An antibody Fv against ribonuclease HII

The chemical problem on this face of ribonuclease HII from Campylobacterales is to bury greasy side chains without stranding the polar groups around them. The site mixes a helix bearing charged and aliphatic residues with histidine-containing loops and the amino-terminal methionine. All structures and outcomes here come from computation, and none has been measured.

The target sequence: MICGIDEAGRGCICGSMFMCGVLGTEETLENLGIKDSKKLSESKRKAIAQELQILAKQHHIAYHIVEKTATQIDSQGLSACLKSALTEITTYFSSQTHTFIFDGNTTFGLTLKAPQTLQTIIKGDSKHLLIGAASILAKVAKDTQMHQLHEQYPHYNLASNKGYGTKAHIQAISQYGYTPFHRRSFAITPTPKL

The starting Fv: VH: EVQLQQSGAELVKPGASVKLSCTASGFTINDYSIHWVKQRPEQGLEWIGRIMPYKGNAKYDPKFQGKATITADTSSNSAYLQLSSLTSEDTAVYYCSRLSPSLVLGYWGQGTLVTVSA VL: DIQMTQSPSSLSASLGGKVTITCKASQDIYGDLAWYQHKPGKGPRLLIHYASNLEPGIPSRFSGSGSGRDYSFSISNLEPEDIATYYCLQYYSGFTFGGGTKLEIK

Structure prediction before any mutation:
Amino acid sequence: MICGIDEAGRGCICGSMFMCGVLGTEETLENLGIKDSKKLSESKRKAIAQELQILAKQHHIAYHIVEKTATQIDSQGLSACLKSALTEITTYFSSQTHTFIFDGNTTFGLTLKAPQTLQTIIKGDSKHLLIGAASILAKVAKDTQMHQLHEQYPHYNLASNKGYGTKAHIQAISQYGYTPFHRRSFAITPTPKL
Amino acid sequence: EVQLQQSGAELVKPGASVKLSCTASGFTINDYSIHWVKQRPEQGLEWIGRIMPYKGNAKYDPKFQGKATITADTSSNSAYLQLSSLTSEDTAVYYCSRLSPSLVLGYWGQGTLVTVSA
Amino acid sequence: DIQMTQSPSSLSASLGGKVTITCKASQDIYGDLAWYQHKPGKGPRLLIHYASNLEPGIPSRFSGSGSGRDYSFSISNLEPEDIATYYCLQYYSGFTFGGGTKLEIK
Repeated sequence: MICGIDEAGRGCICGSMFMCGVLGTEETLENLGIKDSKKLSESKRKAIAQELQILAKQHHIAYHIVEKTATQIDSQGLSACLKSALTEITTYFSSQTHTFIFDGNTTFGLTLKAPQTLQTIIKGDSKHLLIGAASILAKVAKDTQMHQLHEQYPHYNLASNKGYGTKAHIQAISQYGYTPFHRRSFAITPTPKL
Repeated sequence: EVQLQQSGAELVKPGASVKLSCTASGFTINDYSIHWVKQRPEQGLEWIGRIMPYKGNAKYDPKFQGKATITADTSSNSAYLQLSSLTSEDTAVYYCSRLSPSLVLGYWGQGTLVTVSA
Repeated sequence: DIQMTQSPSSLSASLGGKVTITCKASQDIYGDLAWYQHKPGKGPRLLIHYASNLEPGIPSRFSGSGSGRDYSFSISNLEPEDIATYYCLQYYSGFTFGGGTKLEIK
């Protein structure tokens, strides 16, 4: 079995970053519609996440989600939080696999002890179903948090922007201030829409 | 305690069909997949297929396509293996199994002997 | 399809001794290998998963090792209750059992 890893919310100005590892086989994940999770609607991603949770209950796969809050990101730095989350996931699965694949181009300086390997894969969420599954679970966790925060802080449009710094989100910060869930260490600049 | 209780031994004629049962206790089969494994005398173990009762779908090893039919009945907490067009090669012990948290076949029934007598 | 070659097919050893059984996969299975003990009239008993991880309640005289395509299973300090047939199972892609090893104690 291979553990696929991906995160959601790395570039957000509000809310947590979530990282997920999924242990399993690609055969188990075939025909769930996991490919290219970035093109899926929020409702379709949620439906696939529910299917993944059923497979985990049935022991066809296992998954683990790590949250790093805005406060942790502000105090420790984003790269350190990403390395810490990656360390937590690879430790969690260390007795079940030696093979870890992570979306992107850096391990943030994490090196595993042989025989364990950690490989980065550019656009891995589009290339490997296990990374794609991890991406979906992380994004659904992020989306769920943003909906909950939108109910509490409705002026920032968090249900739509998912914590990213759109022009409207930055304008709302200017008008209403920061919430306790904003990453105050981040520069306030417009980011591309998801 | 997770347990899988299988139906009793079967003596059947060539060309007939047989339906074996596997009843779960300590868990609800709708929440898990149920797997079937064949053991021929002196020939070891072969995976036949599995069912996911909540979806009602089954998957089979290609060798058992058309031979085996796996079904489930959530109301009786049972899974079934039907074997059709029986031949002497179908004489075996048949096991049901469930995955464990180790993601491998960890819980097993006691087995059901099927004897196809010419 | 992944093929599993298990050796030997039968084995005889003395009480208190040690035996080793091997399984070779036709391709890399990345440690997704389990070992089972099987006695007549009972279902197989899972002993080891992920090549070397003992299941809860399994005595430490059972051990497994290996990587890639090549895996080994050993029983030390053989006891009369160890008379059984032993199987490996790869679970990386589908499920494939090894041919089995009958253990007899002389």

Residues are numbered sequentially along each chain, without an antibody numbering scheme. Binder residues are marked heavy or light, and the residues they contact belong to the target. Each design is built on the running best, initially the starting Fv.

The first design is heavy Y54W with light Y91W. Heavy Y54 hydrogen-bonds to E51 and packs against I54 and Q58, while light Y91 rests on M1. The mutant is predicted to bind far less avidly than the running best. No reliable pose emerges; the larger indoles may fit poorly, though either could be responsible.

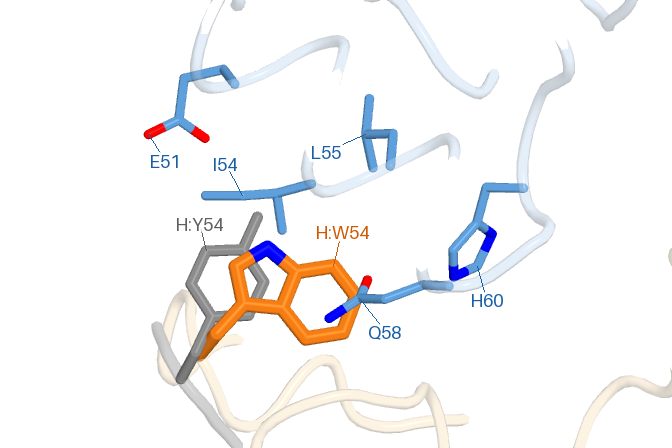
Heavy Y54W laid onto the earlier pose near target E51, I54 and Q58, with the old side chain gray, the new one orange and target residues blue. Here and below, any dashes link polar atoms that lie close in one sampled model; the discussion ignores those that don't recur across predictions.

Next comes heavy L99V with light Y30R. The leucine lies against H59 and H60, and the tyrosine grazes M1 and T99. The predicted change in binding is a large decrease. The complex has no dependable pose, but valine plausibly falls short of the histidines, and the added charge may also matter.

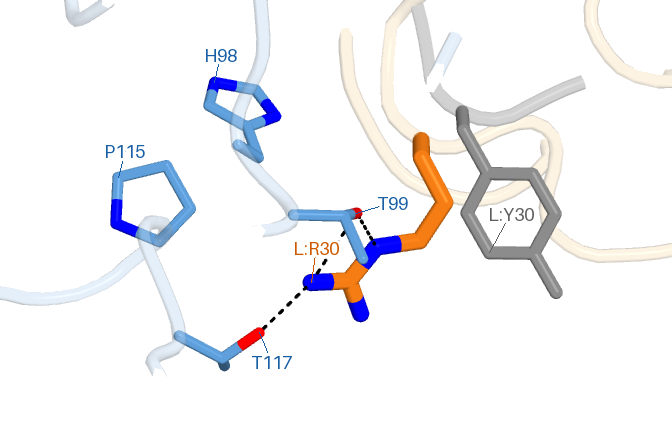
Light Y30R with target H98, T99, P115 and T117.

Heavy P101L with light Y91E replaces a proline against H59 and the tyrosine on M1. Computed binding moves sharply downward. With no trustworthy pose, I can only suggest that a carboxylate is a poor partner for methionine's nonpolar side chain.

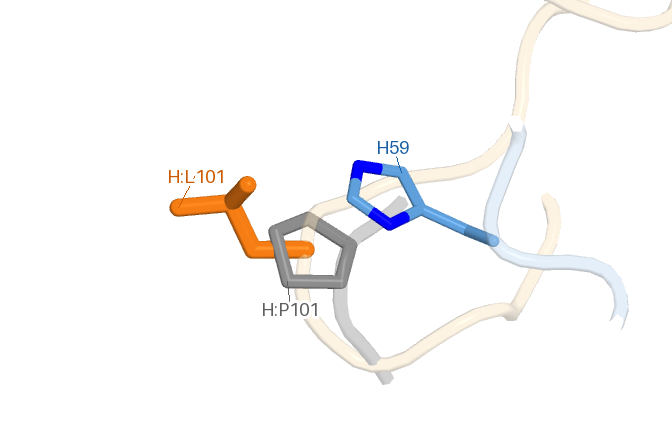
Heavy P101L laid onto the earlier pose beside target H59.

In heavy Y32H/K55Y, the outgoing tyrosine packs on Q58 and H59, and the lysine forms a salt bridge with E51. This variant is predicted to be a better binder, and becomes the running best. Heavy Y55 hydrogen-bonds to E51 and packs against both E51 and I54, while heavy H32 only brushes K57, Q58 and H59. Light N53 gains packing on S95. Heavy Y54 gives up its bond to E51, heavy M52 its packing on H60, and light G94 its backbone bond to E27. Tyrosine may suit this helix by serving its polar and greasy parts together, but the two substitutions share the credit.

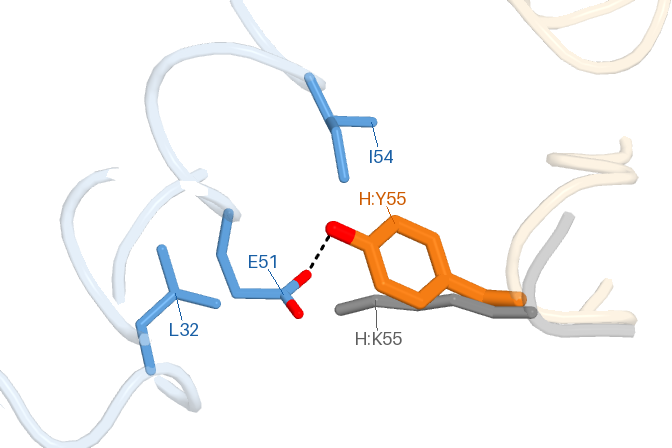
Heavy K55Y with target L32, E51 and I54.

Heavy L99N with light Y50M changes the leucine on H59 and H60, plus a tyrosine that lies along S95 to H98 and hydrogen-bonds to the H98 backbone. If tested, it should come out far behind the running best. No convincing pose forms. Asparagine offers less nonpolar surface than leucine, and methionine has neither tyrosine's ring nor its hydroxyl.

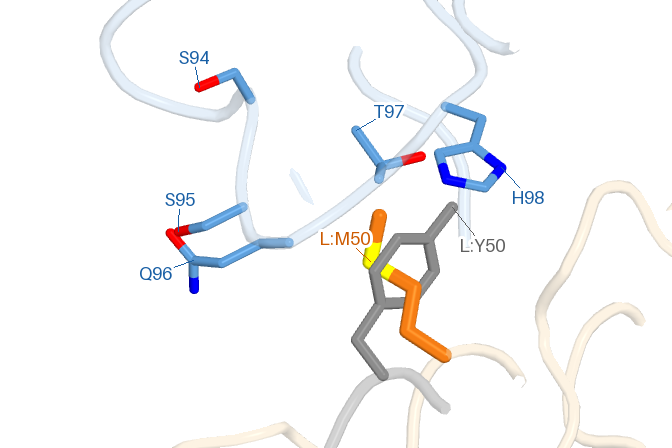
Light Y50M beside target S94 through H98.

Light Y50M is then paired with heavy Y54L, replacing the tyrosine along the S95 loop and another that packs on I54. In silico, this looks like a major downgrade. The pose is again unresolved. The shared light Y50M is a suspect, though it is never tested alone.

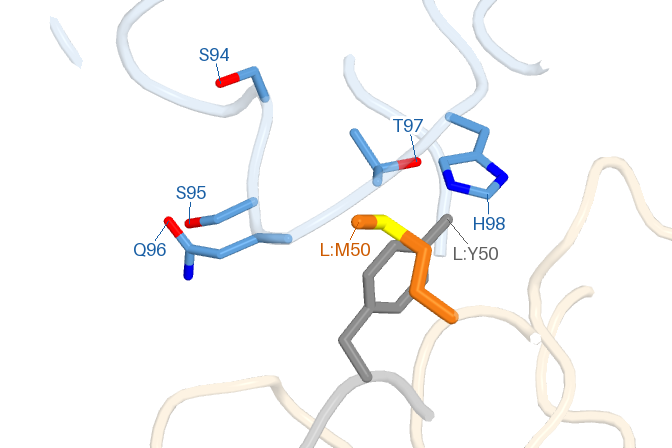
Light Y50M, here in the design with heavy Y54L, beside target S94 through H98.

Heavy P101H with light D32V alters the proline on H59 and an aspartate that packs on M1 and hydrogen-bonds to its backbone. The mutant is expected to bind much less avidly than the running best. The Fv docks differently, with heavy H101 against T69, T71, P180 and F181 and bonded to the P180 backbone, and light V32 skimming T144 and Q148. Valine cannot make the aspartate's hydrogen bond, which may help unseat the original pose.

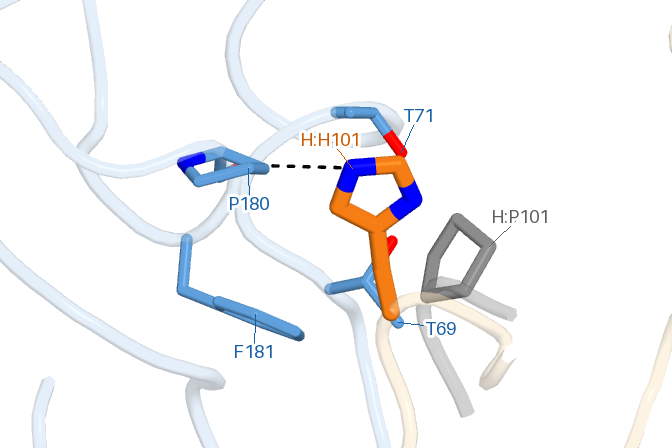
Heavy P101H near target T69, T71, P180 and F181, with the old binder laid onto the new pose.

Heavy S102Y with light Y92P changes two glancing contacts, the serine's with Q96 and the tyrosine's with M1 and T25. The predicted change in binding is an increase, and both are carried forward. Heavy Y102 now packs on Q96 and light P92 on M1 and T25, while heavy L103 trades L23 for H60. Closer packing on both sides probably helps, with the broad ring reaching the glutamine and compact proline settling beside the methionine.

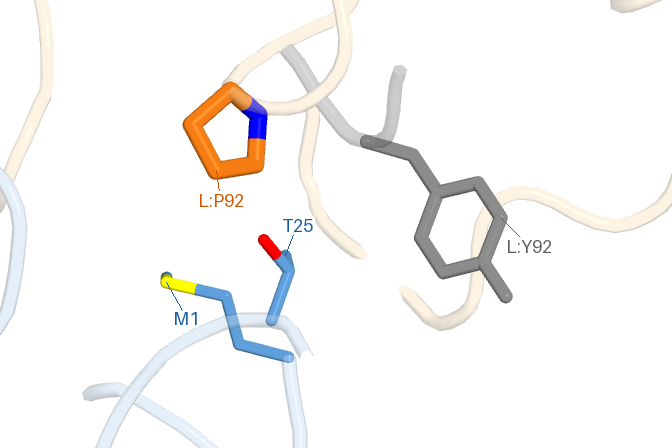
Light Y92P beside target M1 and T25, with the old binder laid onto the new pose.

Heavy H32Y/Y55K/P101I with light N53K restores two starting residues and introduces two new ones. Beforehand, heavy H32 brushes K57 to H59, heavy Y55 engages E51 and I54, heavy P101 touches H59, and light N53 packs on S95 and bonds to its backbone. Computed binding falls steeply. Heavy Y32 and I101 both pack on H59, heavy K55 recovers the E51 salt bridge, and light K53 keeps only the packing on S95. The salt bridge apparently fails to repay the lost I54 packing and backbone bond, although the effects cannot be separated.

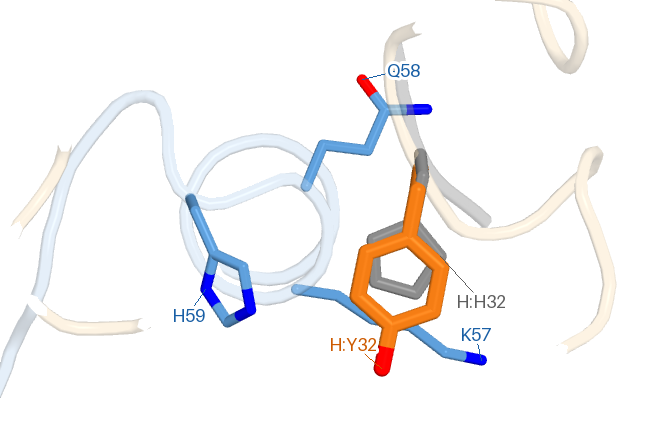
Heavy H32Y with target K57, Q58 and H59.

Heavy L99D/Y102T/L103Y comes with light S93G. Heavy L99 covers H59 and H60, heavy Y102 covers Q96, heavy L103 nestles among M1, H59, H60 and I61, and light S93 grazes T25 and E27. The variant is modelled as a far worse binder than the running best. It has no credible pose; burying an aspartate and crowding a leucine's niche with tyrosine are both plausible costs.

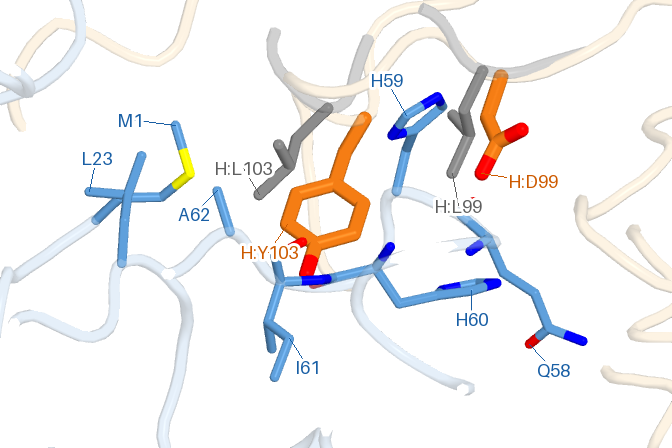
Heavy L103Y and L99D laid onto the earlier pose near target M1, L23 and Q58 through A62.

In heavy N57L/P101R with light G31W/A51T, only the proline, on H59, starts with a steady target contact. If tested, this design should come out ahead, so it becomes the running best. Heavy R101 bonds to Q96 through its own backbone, and light W31 packs on H98. Light H49 gains a bond to the S95 backbone, and light Y91 packs on M1 again. Proline lacks an amide hydrogen, so replacing it may permit the Q96 bond, while tryptophan supplies surface where glycine had almost none. Heavy L57 and light T51 make no steady contact, and their contribution is unknown.

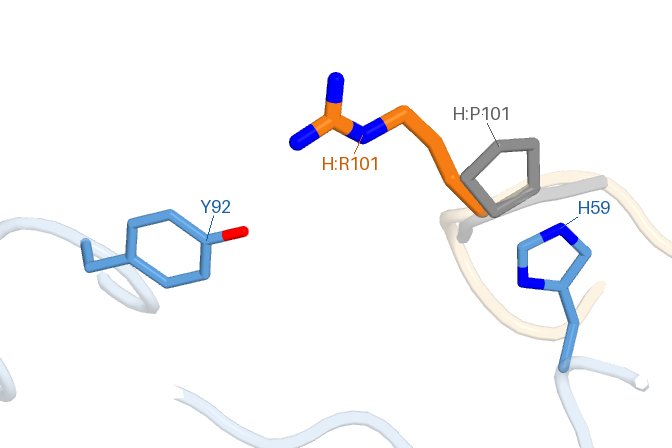
Heavy P101R with target H59 and Y92.

Heavy R98E with light D32T reverses a charge that just reaches H59 and replaces the aspartate holding M1. The calculation points to a severe downgrade. No pose is well defined. Threonine may be a poor stand-in for the carboxylate, or the charge reversal may disturb the base of the heavy-chain loop.

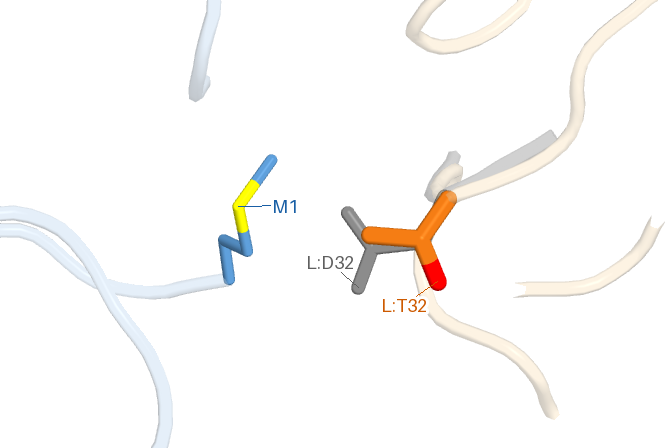
Light D32T laid onto the earlier pose beside target M1.

Heavy H32Y/L99I changes the histidine skirting K57 to H59 and the leucine packed on H59. The mutant should bind far less avidly than the running best, by prediction. Both new side chains pack on H59, and heavy N30 gains a backbone bond to Q58, but heavy D31 loses its backbone bond to Q58 and heavy S33 its packing on H60. That suggests a shifted loop, though such modest changes hardly explain so large a drop.

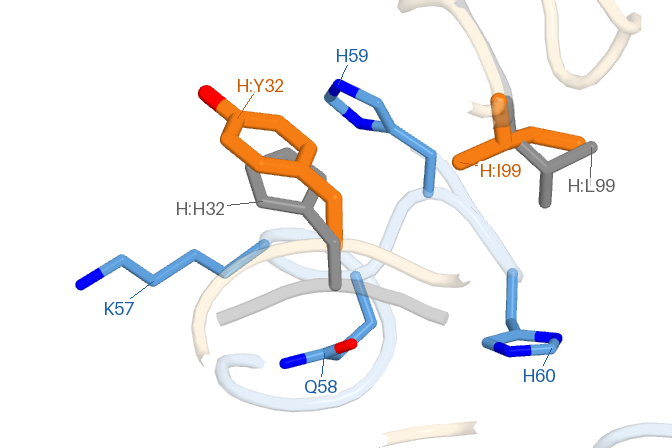
Heavy H32Y and L99I with target K57 through H60.

Heavy L103T with light P92Y replaces the leucine among M1, H59, H60 and I61 and the proline on M1 and T25. Predicted binding shows a large decrease. No reliable pose remains, perhaps because both substitutions loosen the packing around M1.

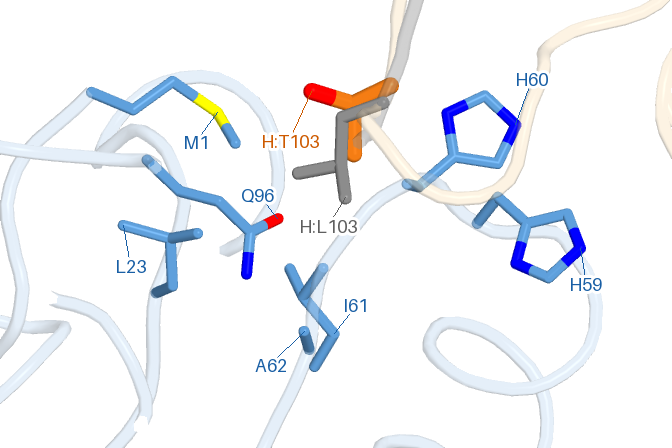
Heavy L103T with target M1, L23, H59 through A62 and Q96.

Heavy S33E/Y54T/R101F/L103S changes the serine bonded to H60, the tyrosine on I54, the arginine whose backbone meets Q96, and the leucine beside M1 and I61. The computed direction is steeply downward. The pose is uncertain, but threonine and serine would remove much nonpolar surface, and glutamate may crowd H60.

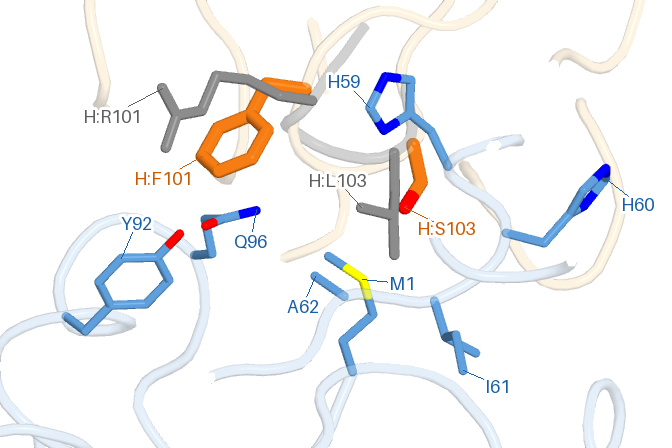
Heavy L103S and R101F laid onto the earlier pose near target M1, H59 through A62, Y92 and Q96.

Heavy R50K/L99G/Y102N comes with light Y91V. The arginine grazes H60, the leucine packs on H59, and the heavy and light tyrosines cover Q96 and M1 respectively. This is predicted to be a much worse binder than the running best. No dependable pose appears; every side chain shrinks, which probably leaves gaps across the interface.

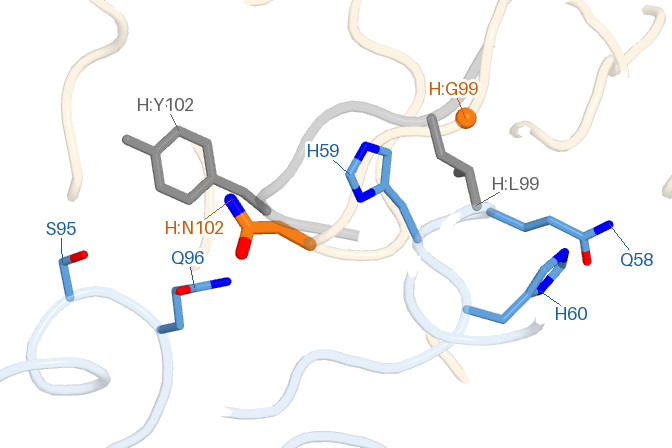
Heavy Y102N and L99G laid onto the earlier pose near target Q58 through H60, S95 and Q96.

The best design overall carries heavy Y32H/K55Y/N57L/P101R/S102Y and light G31W/A51T/Y92P. It has a confidently modelled interface and is predicted to bind far better than the start.

Its sequence: VH: EVQLQQSGAELVKPGASVKLSCTASGFTINDHSIHWVKQRPEQGLEWIGRIMPYYGLAKYDPKFQGKATITADTSSNSAYLQLSSLTSEDTAVYYCSRLSRYLVLGYWGQGTLVTVSA VL: DIQMTQSPSSLSASLGGKVTITCKASQDIYWDLAWYQHKPGKGPRLLIHYTSNLEPGIPSRFSGSGSGRDYSFSISNLEPEDIATYYCLQYPSGFTFGGGTKLEIK

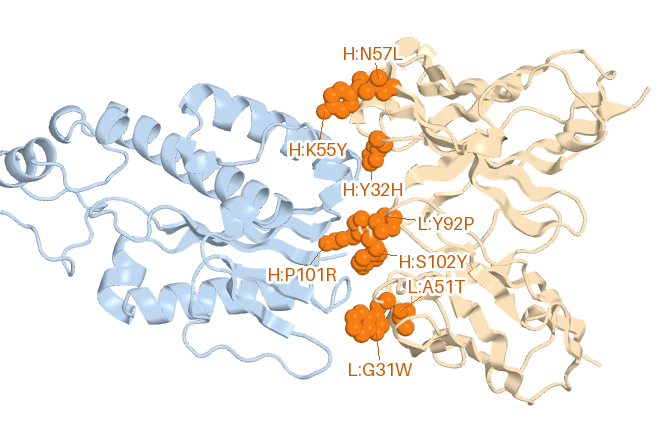
The final complex, with the target pale blue, the binder pale orange and side chains that differ from the start as orange spheres.

The predictions favor close packing edged with hydrogen bonds, though every substitution came in company, so single-position preferences remain inferences. Around target M1 and H59 to I61, they favor leucines at heavy 99 and 103, a small hydrogen-bonding serine at heavy 33, and light D32, Y91 and P92 around the methionine. On the helix, they favor tyrosines at heavy 54 and 55 for I54 and E51, with heavy D31 against K57 and Q58 and histidine beside it at heavy 32. Along target S95 to H98, they favor aromatic side chains at heavy 102, light 31 and light 50, with hydrogen bonds from light H49, Y50 and N53 and the backbone of heavy R101.

They disfavor designs that shorten, reshape or add polarity to the two leucines, replace the tyrosines at heavy 54, light 50 or light 91, or remove the light D32 carboxylate. The more promising route is to preserve that core and add packing where the binder only skims the target or does not yet reach it.